Researcher: The target is holo-[acyl-carrier-protein] synthase from a Marinimicrobia bacterium: MTSKIFIGTDIVQIERIRTLLSSENDKFVSKVFTENEASYCKSKANPSIHFAGRFAAKEAIKKCILSSSVIDSLDFKDIEVLPKSNGAPTVTKINKIPYSDLQVSISHEKDYAIAMAMILL

The starting binder is a nanobody: EVQLVESGGGLVQAGGSLRLSCVASGIISDDSYLAWYRQPPGNERDWVATIRRDRSVYADSVKGRFTVSRDNAKNTLYLQMNSLEPEDTATYYCWDPRRQIWGQGTLVTVSS

Modelled complex:
């Protein structure tokens, strides 16, 4: 009836992503990331950190949208997360569900990347 | 209690336009999520567009060519399809995700 807020969070081991990139490179990347996301991450000095951050962000976004129960599935490629001009992550595409606002934040430490997402529907 | 009935499908030449309608038997409000899906021959249903309130989102394959809209007074959801391509050939369904109901579909055939 009224607008509702949903949240999601996810934490990812960066080494897990590094391993997937080295052992299943093209398959993992093509399955999870858009071409724009992959190009961005590969351009960075340490691609694994950026892939891990995007993976955590996409998982967090999926959790917050699926928590709404409006849709029953959302694929990784239904979501695109790219940086703004100031470097902050922003959601540039979400398929299937219109929304009032969607915010994402990514942080990382030596071993982990974490993301939080909030959607106002 | 709510039923959805699509209409407006047919045969059209590539480059042409069609407008589909989906009439609901119950009340549609601005808070209702309503969507169009399509099922090409021999394939799965693919999402096309979703509308809620004044916001709509589109699949990449139709963005710029299709426009979803609704008239709550008439309990009707519309899909305006422009610049049609043979790849748009499909049975088009409207979908109410909250009530989990589908319409019966309307066939669109785009010939080259």

Numbering runs sequentially along each chain. How does the nanobody sit?

Modeller: All structures and changes in binding here are computed, not measured. The binder lies mainly against the target's N95 to Y99 loop. Its Y33, in CDR1, rests on target V70, I97 and P98. In CDR2, T50 and R55 hydrogen-bond to the loop's backbone, V57 lies against it, and R53 bonds to target S3. Framework W47 covers target N95 and K96, while D60 pairs with target K93.

Researcher: The first round is T50I/R55Q/S56L/V57F. Tighter, looser or the same?

Modeller: Much looser, by prediction, with no reliable pose. Isoleucine cannot make T50's side-chain hydrogen bond, and phenylalanine may crowd the target loop, but these CDR2 substitutions cannot be judged separately.

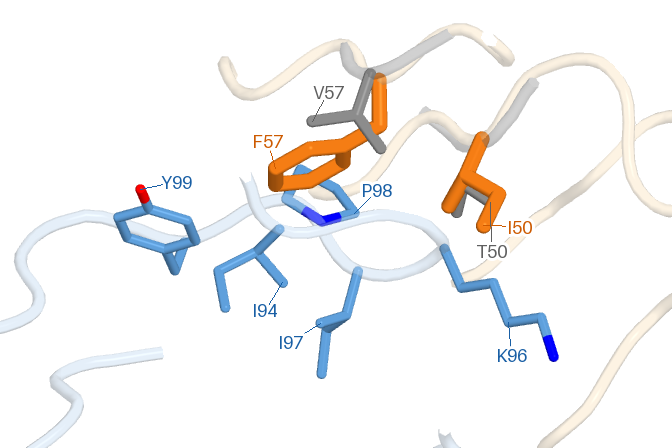
V57F and T50I overlaid on the parent's pose near target K96, I97 and P98, with old side chains gray, new ones orange and target residues blue. Only one of the repeated predictions is pictured each time, with dashes for its possible hydrogen bonds; the text goes by what most predictions agree on, which may be fewer bonds.

Researcher: How does V57W alone rank against the parent sequence?

Modeller: Far below it in predicted binding, again without a credible placement. Valine fits against target K96, I97 and P98, where there is probably no room for an indole ring.

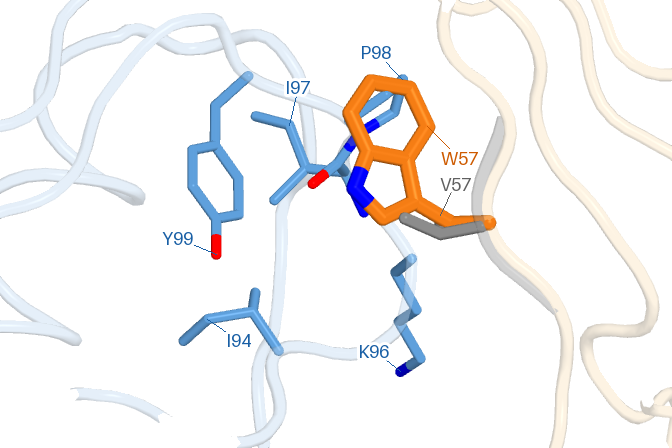
V57W overlaid on the parent's pose beside target K96, I97 and P98.

Researcher: Suppose Q100K were present, in CDR3. Would it be a poorer binder?

Modeller: No, the prediction is a better one. Glutamine has no lasting partner, whereas the positive lysine forms a salt bridge with target D72. That apparently outweighs losing binder R53's bond to target S3. This becomes the parent sequence.

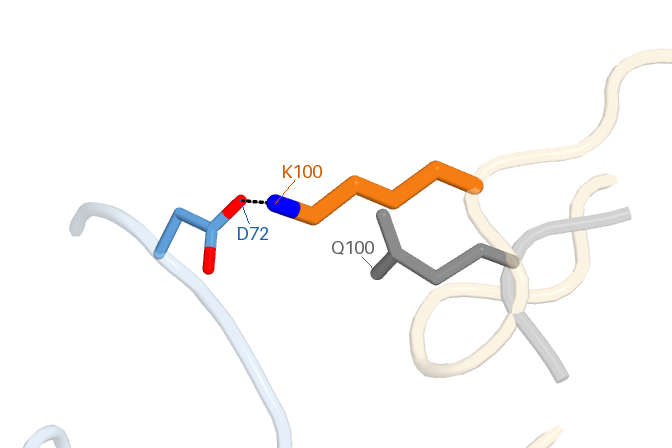
Q100K with target D72.

Researcher: What is the verdict on Y33L/V57A/P97V/K100N?

Modeller: Far looser in the model, and the binder shifts. Of their former target partners, L33 keeps only V70 and A57 only P98. V97 makes no consistent contact, and N100 gives up the salt bridge. These losses plausibly add up.

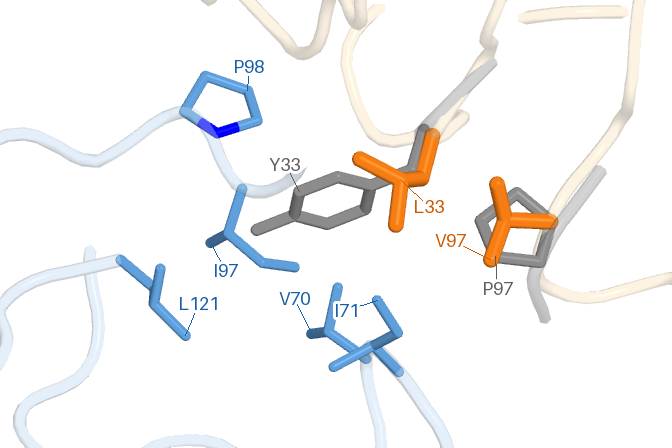
Y33L and P97V near target V70, I71, I97 and P98.

Researcher: Where does R52Y/S56T/V57N/P97F rank?

Modeller: Below the parent sequence in computed binding. N57 gains hydrogen bonds to the backbone of target I94 and I97, and F97 reaches target I71, while Y52 and T56 only graze the surface. Binder R55 now lies against target Y99 but loses its bond to S100, and binder Y33 leaves target I97. No single substitution can be blamed.

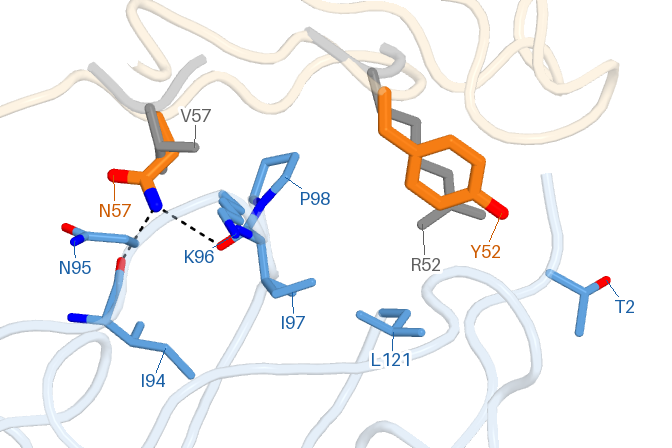
V57N and R52Y near target I94, I97, P98 and L121.

Researcher: Would Y33V alone make a poorer binder?

Modeller: Yes, it is expected to. Valine keeps target V70 but falls short of I97 and P98. New contacts from binder P97 to target I71, and binder K100 to target D72, seemingly do not replace the ring's coverage.

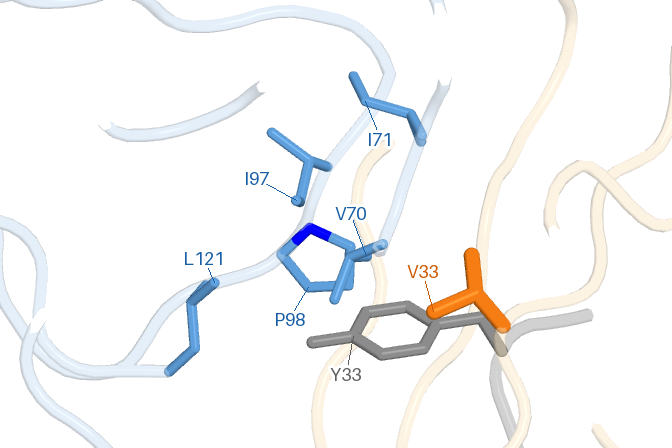
Y33V with target V70, I97 and P98.

Researcher: And Y33K: tighter, looser or the same?

Modeller: Predicted to be much looser, with no settled pose. A charge probably suits the nonpolar patch of target V70, I97 and P98 badly.

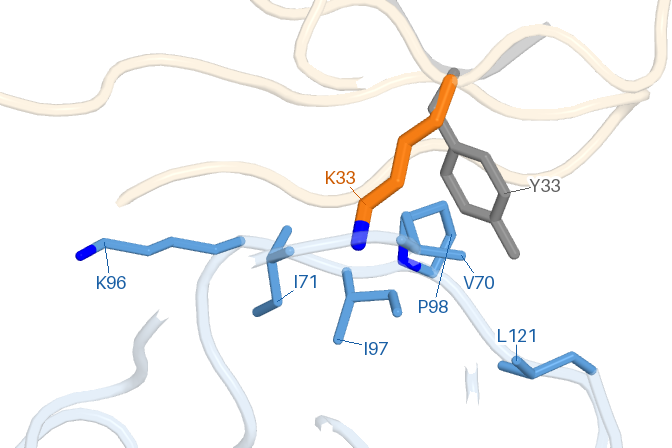
Y33K overlaid on the parent's pose near target V70, I97 and P98.

Researcher: How should Y33K/I51A/S56G/R98S be ranked?

Modeller: Far below the parent sequence in the predictions, which find no dependable pose. Binder I51, S56 and R98 only brush the target in the parent, and shrinking them does not rescue Y33K.

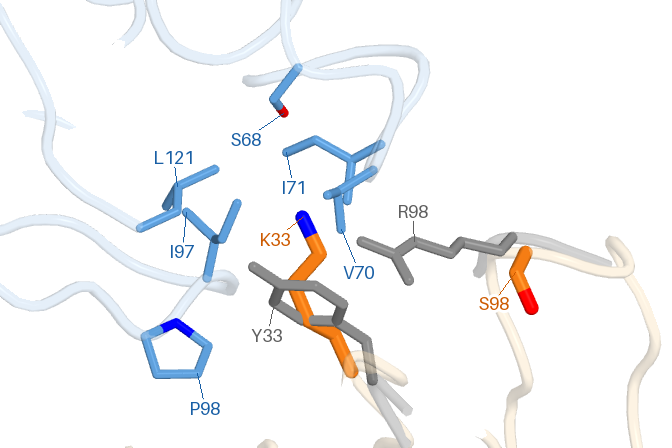
Y33K and R98S overlaid on the parent's pose near target S68, V70 and P98.

Researcher: With D31N in CDR1, would binding suffer?

Modeller: No, it is modelled as about as good as before. Aspartate skims target T2, while asparagine touches target M1 and bonds to its backbone. Binder R53 regains target S3, but binder R55 loses its bond to target S100, so the changes may cancel. The parent sequence stays.

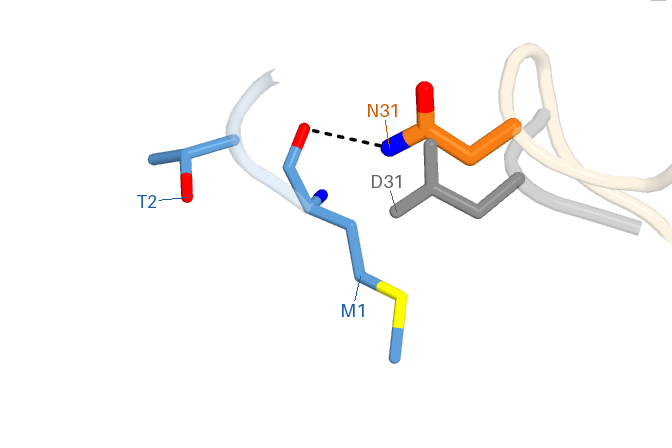
D31N with target M1 and T2.

Researcher: What is the verdict on Y33V/R55L/S56T/P97Y?

Modeller: Tighter, as predicted, and all four are carried forward. L55 trades arginine's hydrogen bonds for nonpolar contact with target P98 and Y99. Y97 lies on target I71, where proline only skimmed V70. V33 touches just target V70, and T56 stays marginal. Since Y33V alone is unfavorable, its companions presumably compensate, though none is isolated.

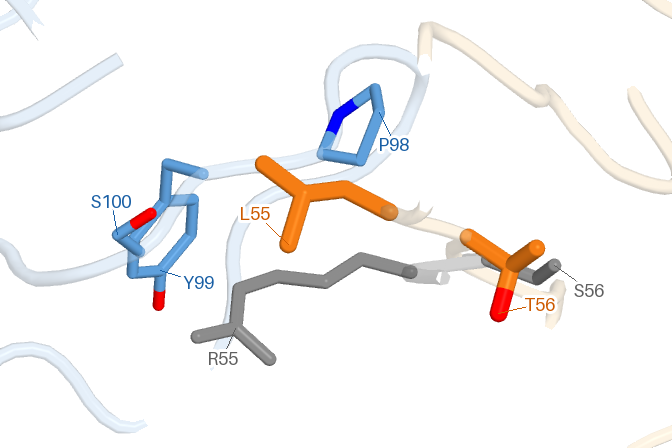
R55L and S56T near target P98, Y99 and S100.

Researcher: Where does R53E/L55E/V57T/Y97W stand against this parent sequence?

Modeller: Far below in predicted binding, with no trustworthy pose. Glutamate replaces the leucine on target P98 and Y99, which could be costly. But the charge reversal at binder 53, the polar T57 or the larger ring near target I71 may also matter.

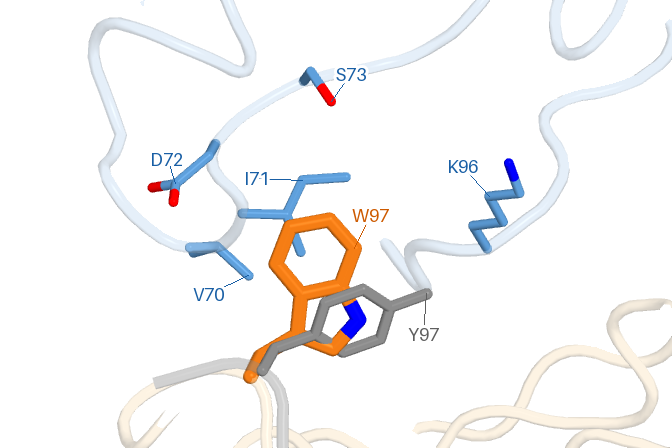
Y97W overlaid on the parent's pose near target V70, I71 and D72.

Researcher: Suppose R52Y came alone. A poorer binder?

Modeller: No, computed binding is about the same, and it is not kept. Either side chain rests on target V70. Binder R98 gains a bond to the backbone of target S69, perhaps offsetting the loss of binder T50's packing on target K96 and binder D60's salt bridge to target K93.

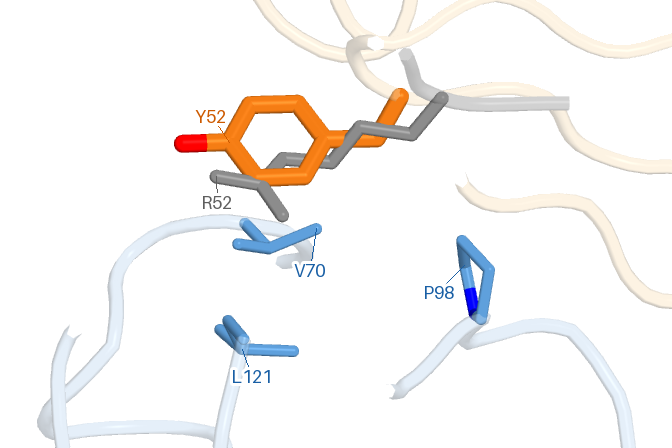
R52Y with target V70, P98 and L121.

Researcher: Is T50Y tighter, looser or the same?

Modeller: Far looser by prediction, without a convincing pose. Threonine bonds to the backbone of target K96 while nestling against K96 and P98. Tyrosine's hydroxyl sits much farther out, and its ring probably does not fit.

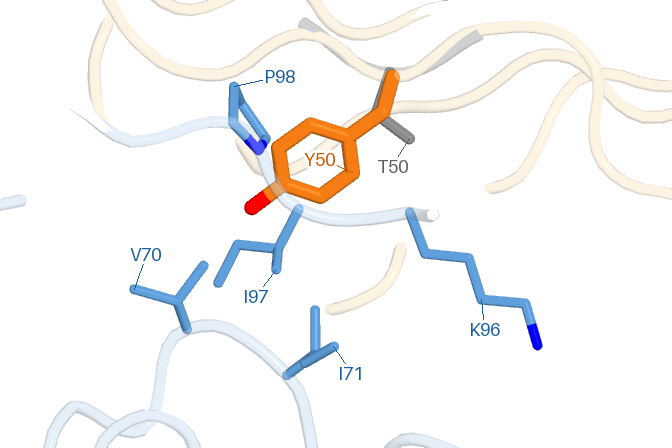
T50Y overlaid on the parent's pose beside target K96, I97 and P98.

Researcher: How does L55W rank?

Modeller: Below the parent sequence in modelled binding. Tryptophan keeps target P98 and Y99 and adds S100 and L121, so the contacts do not explain the drop.

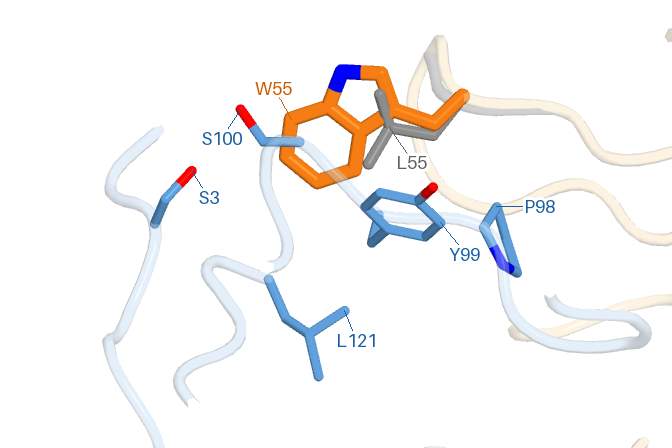
L55W with target P98, Y99, S100 and L121.

Researcher: Would V57N on its own weaken binding?

Modeller: No, it is predicted to strengthen it, and this becomes the parent sequence. Asparagine still lies against target I97 and P98, and its small amide bonds to the backbone of target I94 and I97, which valine cannot do. That seems worth losing the packing of binder 50 and 57 on target K96, and binder D60's salt bridge. The same substitution belongs to a losing combination in round five, so a group's outcome need not describe each member.

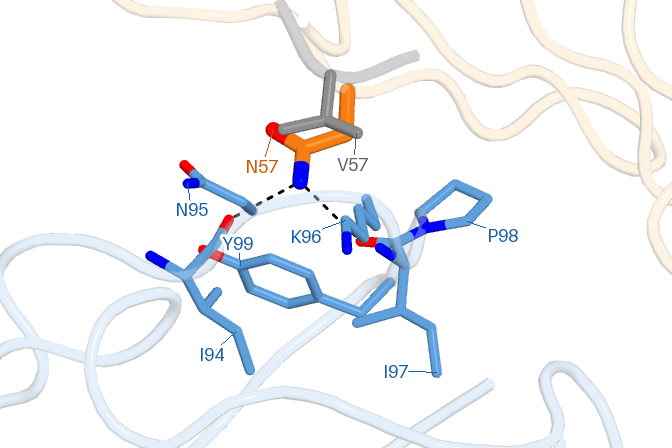
V57N with target I94, I97 and P98.

Researcher: What is the verdict on L55Y?

Modeller: Looser in the model. Leucine now touches target P98, Y99, S100 and L121. Tyrosine adds a hydrogen bond to target S3 but loses L121, and binder N57 comes off target P98. Together with L55W, this suggests large rings suit the position less well than leucine.

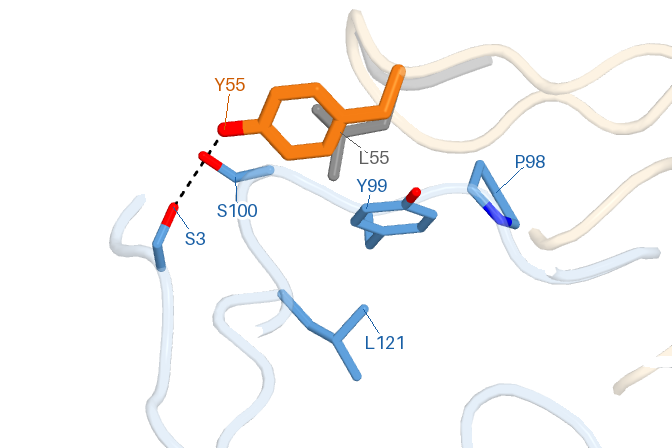
L55Y with target S3, P98, Y99 and S100.

Researcher: Which design is best overall?

Modeller: The one carrying Y33V/R55L/S56T/V57N/P97Y/Q100K: EVQLVESGGGLVQAGGSLRLSCVASGIISDDSVLAWYRQPPGNERDWVATIRRDLTNYADSVKGRFTVSRDNAKNTLYLQMNSLEPEDTATYYCWDYRRKIWGQGTLVTVSS

Its predicted binding is far better than the starting design's, and its interface is modelled with confidence.

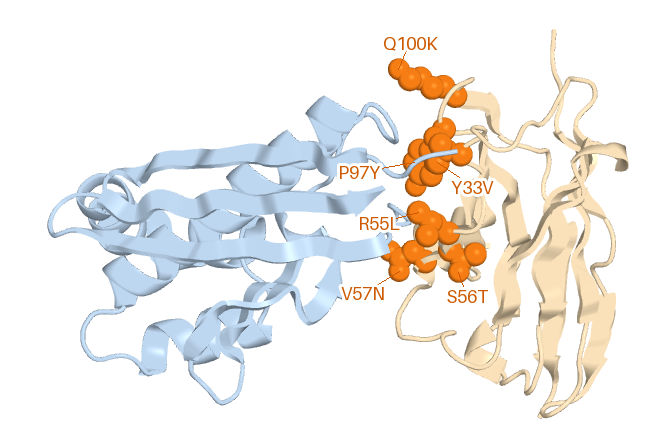
The final complex, with the target pale blue, the binder pale orange and side chains that differ from the start as orange spheres.

Researcher: What does this target want from a binder?

Modeller: The predictions favor a close fit along the target's I94 to Y99 stretch. Small polar side chains, binder T50 and N57, bond to its backbone, with W47 covering target N95 and K96 and the aliphatic L55 lying over target P98 to S100 and L121.

At the neighboring loop, they favor a positive charge at binder 100 for target D72. The best design also sets binder Y97 on target I71, and binder V33 and R52 on target V70. Position 33 appears to need an uncharged side chain, and valine succeeds there only alongside other substitutions.

The predictions argue against lysine at binder 33 and large rings at 50, 55 and 57. Extra contacts alone, as at 31 and 55, do not guarantee better predicted binding.